Interviewer: The target is a DUF2171 domain-containing protein from Oxalobacteraceae, possibly just one domain of it: MIDYSKGRYIVKTLDGGYIGQIDEDEFVRNGVSLFYRIDGDEFYEAGGRLIGHIKDAVVRTSSGEAKFTIEAE

The starting binder is a nanobody, numbered sequentially along its chain: QVQLVESGGGLVQAGGSLRLSCAASGRTDSLYAMGWFRQAPGKEREIVGAILLRIGLLYYADSVRGRVTISRDYAQNTVYLQMNSLKPEDTAVYYCAAGSGSKSSHFVGEGAYSYWGQGTQVTVSS

Predicted starting complex, target first:
Amino acid sequence: MIDYSKGRYIVKTLDGGYIGQIDEDEFVRNGVSLFYRIDGDEFYEAGGRLIGHIKDAVVRTSSGEAKFTIEAE
Amino acid sequence: QVQLVESGGGLVQAGGSLRLSCAASGRTDSLYAMGWFRQAPGKEREIVGAILLRIGLLYYADSVRGRVTISRDYAQNTVYLQMNSLKPEDTAVYYCAAGSGSKSSHFVGEGAYSYWGQGTQVTVSS
């Protein structure tokens, strides 16, 4: 199981659109602005709403919809 | 043992701007986050935005994103809330808050904040 808070990663939409960066912590930022955060395999909006779970470098909702990819930088 | 003092509230016409200040004193070296909250008459208090002090990341609630900016004067332990394009719906008492948690998925919730200012009134007239 990869701990995505322990490295540098790029978060993108499935079609490759840039969402943000993880930089050695639990936060997904775009510049100085915080948009999402991770906690274990859970992926949240910064405001607290659970979006889904990370499996095989993909964030999926409870219905199984893939929302984001997480790629090593 | 942190004291917070807000200032800068007042009456402003719709479309105008205000800059709120929150001066922090006391044992501020342990603070994790400072946030701005507001409470309009008859409504629950809600987050406006926050700064995670050690890493400088900024959060803004969707209702104000694009119209407000949080900044910090590190030398004076002061955090600012710049509000632009003000609307009558922004009328509220604005509170500065500070919390000392080292990690919190809760920084948008009031429970993450142990220290609160007295509030400053912002009134936006049409």

Where does it sit?

Designer: On the target's strand residues F27, R29, L34, F35 and R37, and loop residues V32, A46 and G47, mainly through CDR2 and CDR3. All structures and binding effects here are computed, and none is measured. Each step edits the reference, meaning the best design so far.

Interviewer: What does the binder's V108→L do?

Designer: V108, in CDR3, rests against target G47. With leucine, predicted binding is reduced. That contact persists and binder F107 gains one with target F27, so the contacts leave the drop unexplained.

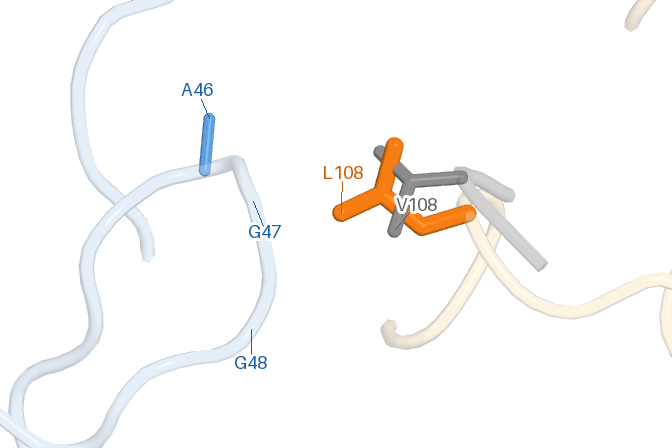
V108→L beside target A46, G47 and G48, with the old side chain gray, the new orange and the target's residues blue. The close-ups each come from a single predicted structure, whose polar contacts are dashed; the description keeps to bonds found in a majority of the models.

Interviewer: And L52→E, in CDR2?

Designer: L52 lies against target F27. The variant scores far below the reference and has no reliable placement. Burying a charge against an aromatic ring is probably costly.

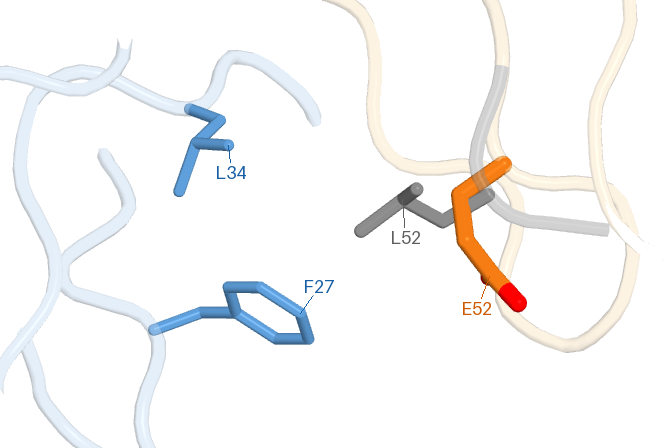
L52→E beside target F27 and L34.

Interviewer: What about L58→I/G109→Y?

Designer: L58, in CDR2, makes backbone-to-backbone hydrogen bonds with target V32 and L34; G109, in CDR3, has no steady contact. Predicted binding is improved, making this the reference. I58 keeps those bonds and Y109 grazes target G47 and G48. Isoleucine's preference for strands may help, but neither edit is isolated.

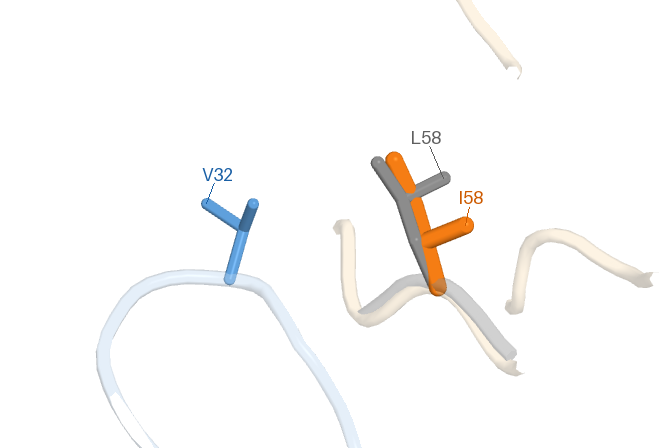
L58→I beside target V32.

Interviewer: How does F107→W/V108→P fare?

Designer: These CDR3 residues touch target L34 and G47 respectively. The pair is inferior by the score. Both contacts survive, W107 reaches target A46 and binder S104 meets target E26, but binder S105 leaves target R37. The loop may be shifting unfavorably.

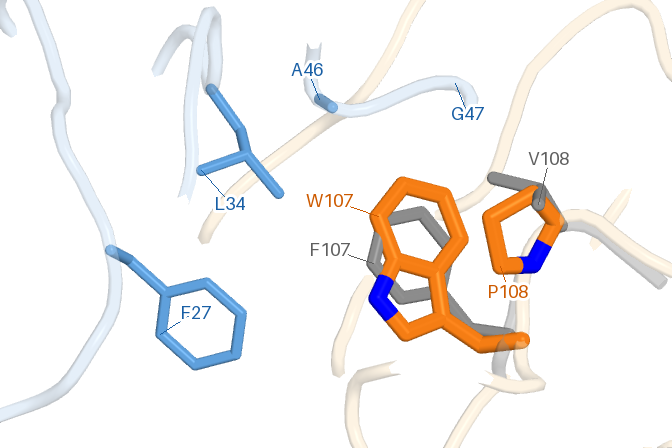
F107→W/V108→P near target F27, L34, A46 and G47.

Interviewer: And Y59→R/S104→F?

Designer: Y59, in CDR2, covers target A46 and G47. S104, in CDR3, hydrogen-bonds to target E26 and touches F27. Predicted binding is sharply reduced, and the complex becomes uncertain. Losing either the tyrosine ring or the serine hydroxyl could be responsible.

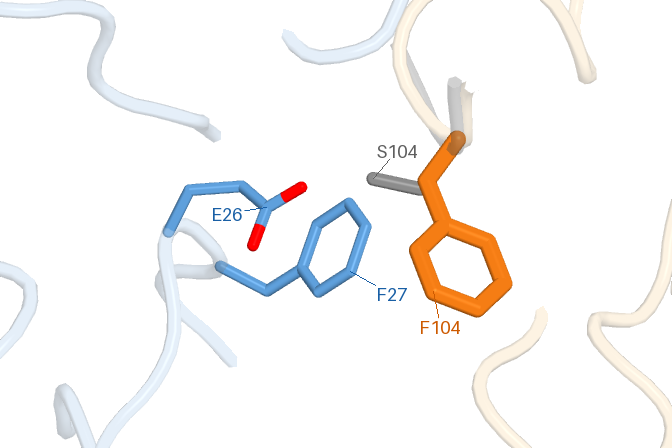
S104→F near target E26 and F27, with the variant laid onto the earlier design's pose.

Interviewer: What happens with L52→M/V108→I?

Designer: L52 meets target F27, and V108 meets target G47. This scores below the reference. Both contacts remain, so any difference in fit is subtler than they reveal.

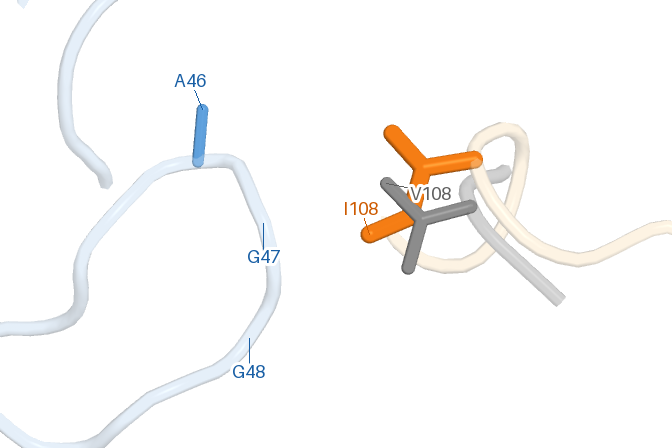
V108→I beside target A46, G47 and G48.

Interviewer: And I58→V?

Designer: I58 pairs its backbone with target V32 and L34. Predicted binding is essentially unchanged, so the reference stays. Valine keeps the same bonds, suggesting that isoleucine's extra carbon adds little.

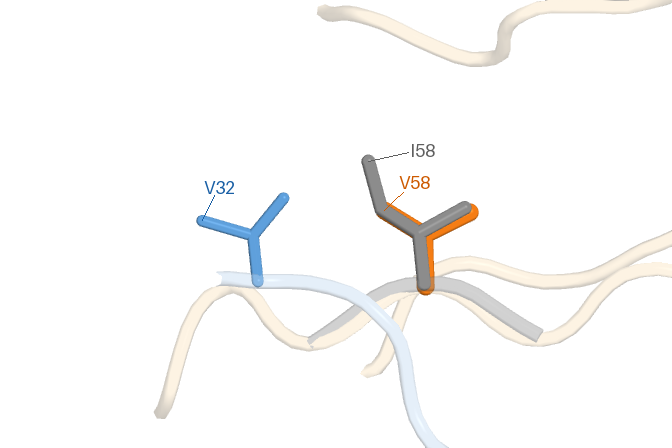
I58→V beside target V32.

Interviewer: What about L57→W/F107→Q?

Designer: L57, in CDR2, nestles among target F27, R29, V32 and L34, and F107 also touches L34. The pair is predicted to weaken binding greatly, leaving no dependable arrangement. Tryptophan may crowd the site, while glutamine takes away a nonpolar ring.

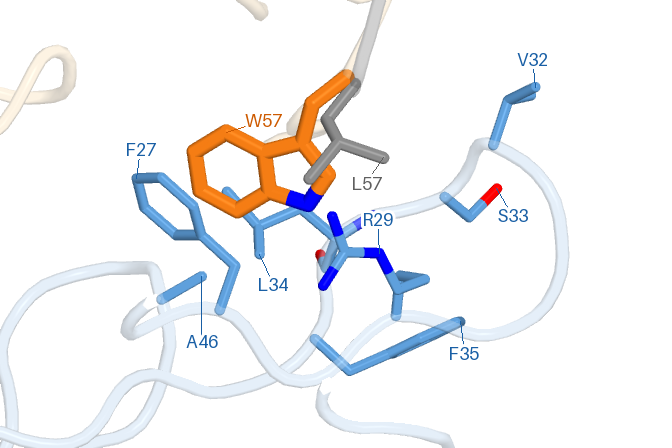
L57→W near target F27, R29, V32 and L34, with the variant laid onto the earlier design's pose.

Interviewer: And S104→I/F107→I?

Designer: S104 contacts target E26 and F27, while F107 leans on target L34. The result is far inferior by the score. I104 has no steady partner and I107 only brushes L34, so lost hydrogen bonding and lost reach may both count.

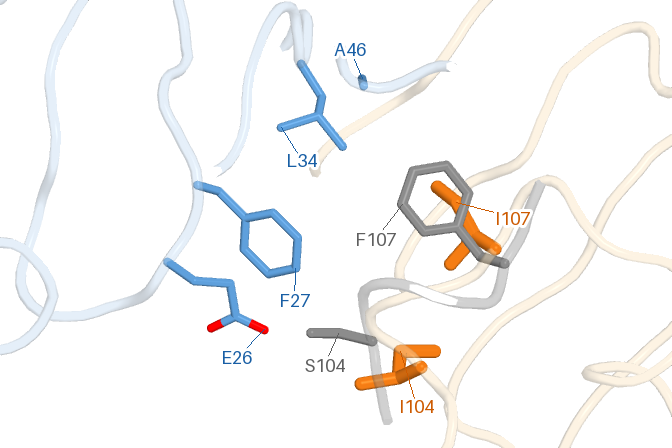
S104→I/F107→I near target E26, F27, L34 and A46.

Interviewer: How about I58→Y/Y59→E?

Designer: I58 bonds to the backbone of target V32 and L34, and Y59 covers target A46 and G47. This scores far below the reference, with no trustworthy placement. Glutamate seems poorly suited to that uncharged patch, though the bulkier Y58 could also interfere.

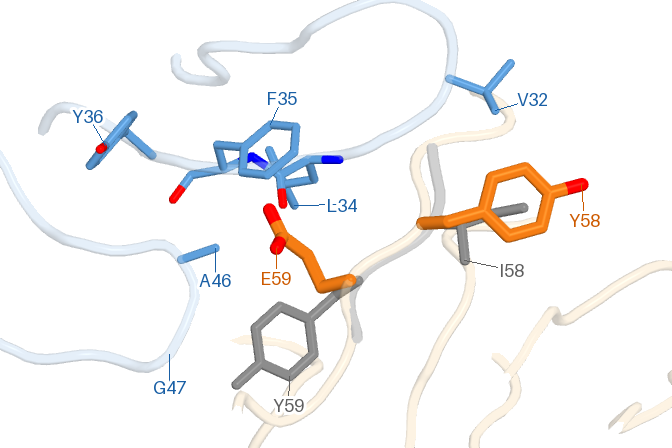
I58→Y/Y59→E near target V32, L34, A46 and G47, with the variant laid onto the earlier design's pose.

Interviewer: What does L57→V do?

Designer: L57 touches target F27, R29, V32 and L34. Predicted binding is reduced. Valine retains R29 and L34 but loses F27 and V32, probably because it is too short.

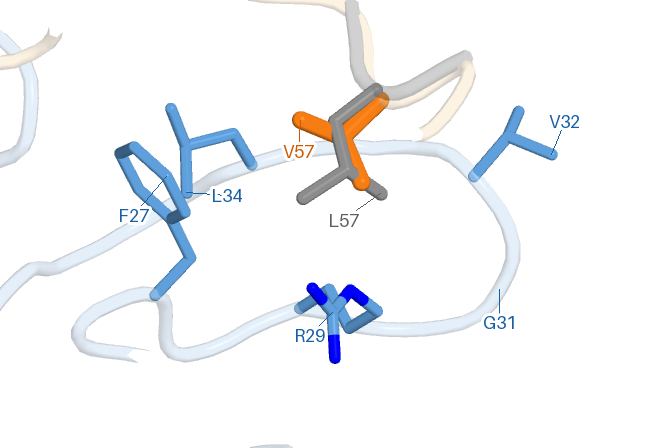
L57→V among target F27, R29, G31, V32 and L34.

Interviewer: And L52→I/S102→K?

Designer: L52 sits against target F27; S102, in CDR3, has no steady contact. The pair scores about level with the reference and is not kept. Isoleucine preserves the nonpolar contact and K102 finds no partner, which plausibly explains the tie.

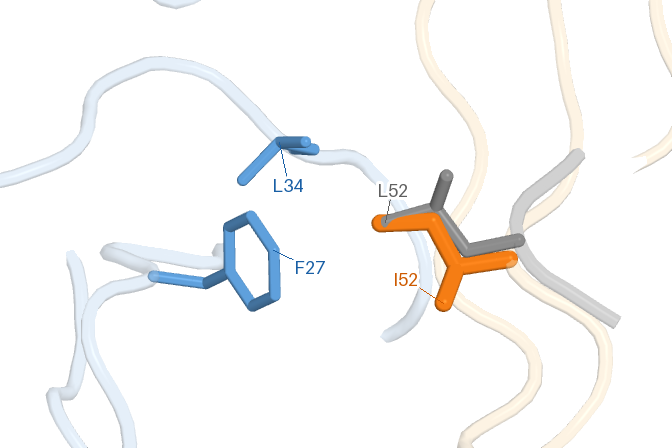
L52→I beside target F27 and L34.

Interviewer: What about I55→K?

Designer: I55, in CDR2, also rests on target F27. This edit is predicted to strengthen binding and joins the reference. Lysine still touches F27 and adds a salt bridge to target D25, which apparently outweighs the nearby positive charge of target R29.

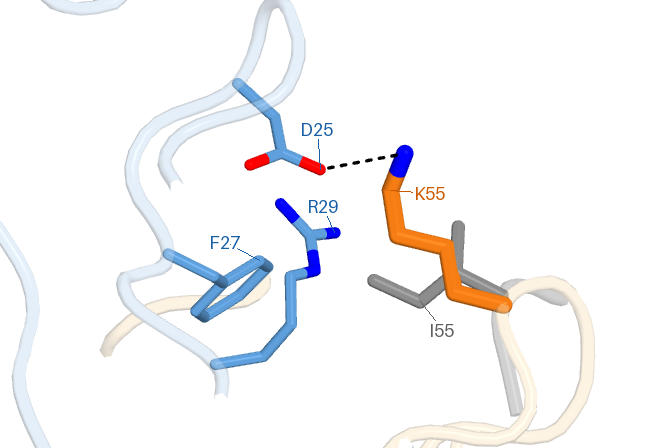
I55→K beside target D25, F27 and R29.

Interviewer: And S100→T/S105→G, both in CDR3?

Designer: S100 has no steady contact, and S105 touches target R37. The pair is superior by the score, so both edits carry forward. T100 still has no partner and G105 only skims R37. The contacts don't account for the gain; a change in loop shape might.

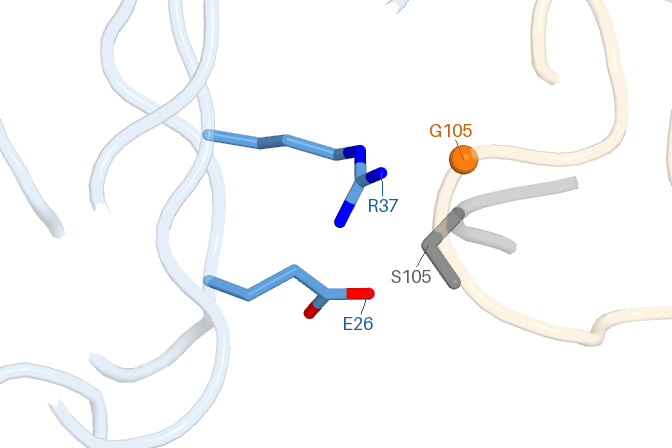
S105→G near target E26 and R37.

Interviewer: How does L57→F/F107→I fare?

Designer: L57 now touches target F27, R29 and V32, and F107 meets target L34. Predicted binding is greatly reduced. F57 trades V32 for L34, I107 scarcely reaches L34, and binder K55 moves off target F27 and away from R29. Both edits may disturb the nonpolar core.

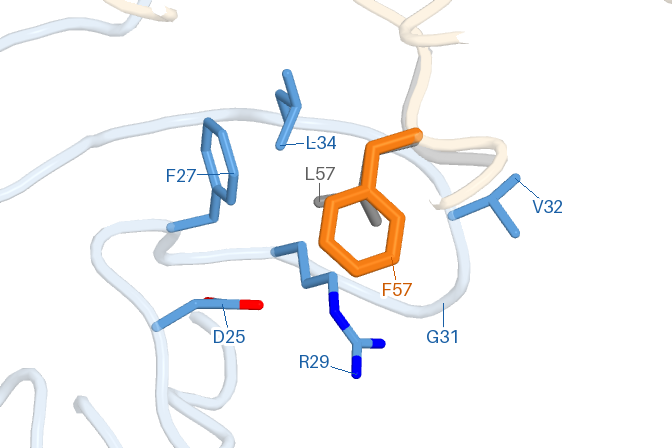
L57→F near target D25, F27, R29, V32 and L34.

Interviewer: And F107→V alone?

Designer: F107 lies against target L34. With valine, the design scores far below the reference. V107 has no steady contact, and binder S104 loses its hydrogen bond to target E26. Binder H106 gains one to target R37, without making up the loss. The ring probably anchors this loop.

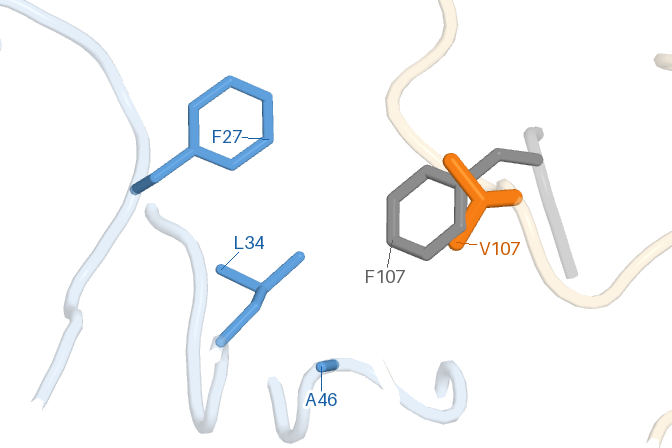
F107→V near target F27, L34 and A46.

Interviewer: What about F107→Y/Y109→N?

Designer: F107 touches target L34, while Y109 grazes target G47 and G48. Predicted binding is about unchanged, and the reference stands. Y107 keeps L34, reaches target A46 and hydrogen-bonds to its backbone. N109 loses contact, and binder D62 comes near the likewise negative target E45. Gains and losses may cancel.

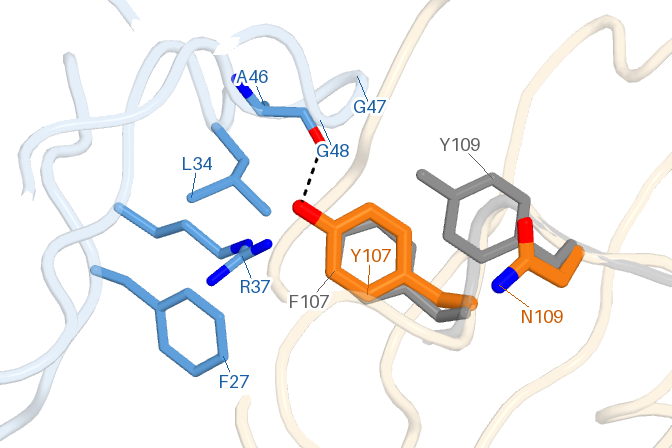
F107→Y/Y109→N near target L34, A46, G47 and G48.

Interviewer: And Y59→L/F107→D?

Designer: Y59 covers target A46 and G47, and F107 meets target L34. The pair is predicted to weaken binding severely, and no convincing complex emerges. Two rings disappear and a charge enters a nonpolar site, so the blame cannot be divided.

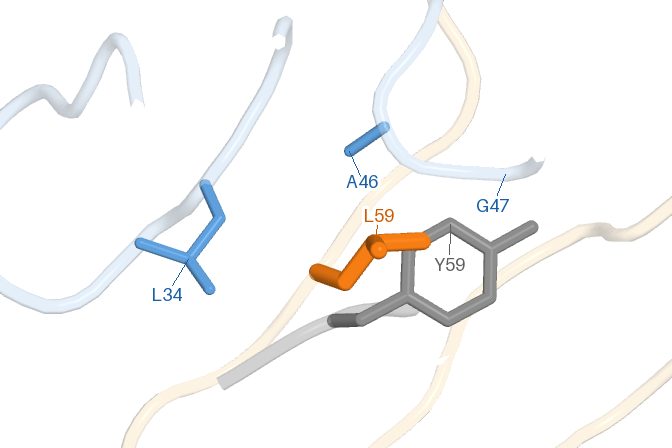
Y59→L near target L34, A46 and G47.

Interviewer: Which design comes out best overall?

Designer: The one carrying I55→K/L58→I/S100→T/S105→G/G109→Y. It scores far above the start, with a confidently predicted interface: QVQLVESGGGLVQAGGSLRLSCAASGRTDSLYAMGWFRQAPGKEREIVGAILLRKGLIYYADSVRGRVTISRDYAQNTVYLQMNSLKPEDTAVYYCAAGTGSKSGHFVYEGAYSYWGQGTQVTVSS

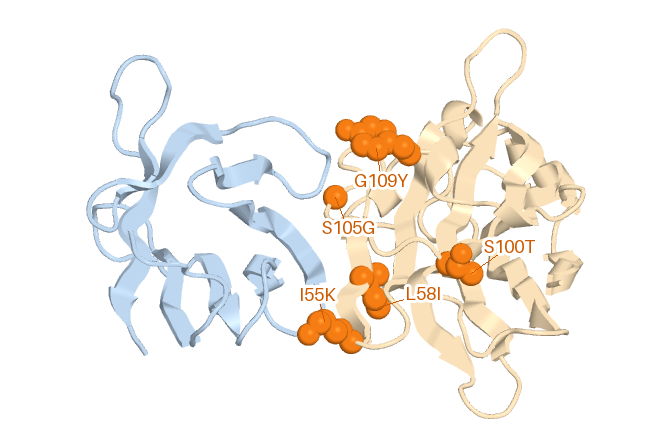
The final complex, with the target pale blue, the binder pale orange and side chains that differ from the start as orange spheres.

Interviewer: What does this target want from a binder?

Designer: The predictions favor a nonpolar core around target F27 and L34: leucine or isoleucine at binder 52, leucine at 57, and phenylalanine, or perhaps tyrosine, at 107. Binder 58 pairs its backbone with target V32 and L34, and takes isoleucine or valine.

At the rim, they favor binder K55 for its salt bridge to target D25, and retain S104 bonded to target E26 and framework R65 against target F35. Binder Y59 and V108 cover the target's loop around G47, though Y59 is only ever replaced alongside other edits. T100 and G105 are supported only as a pair, as are I58 and Y109.

The predictions argue against a negative charge at binder 52, small aliphatic residues at 107, shortening 57 and probably enlarging it, and swapping valine at 108 for a longer side chain.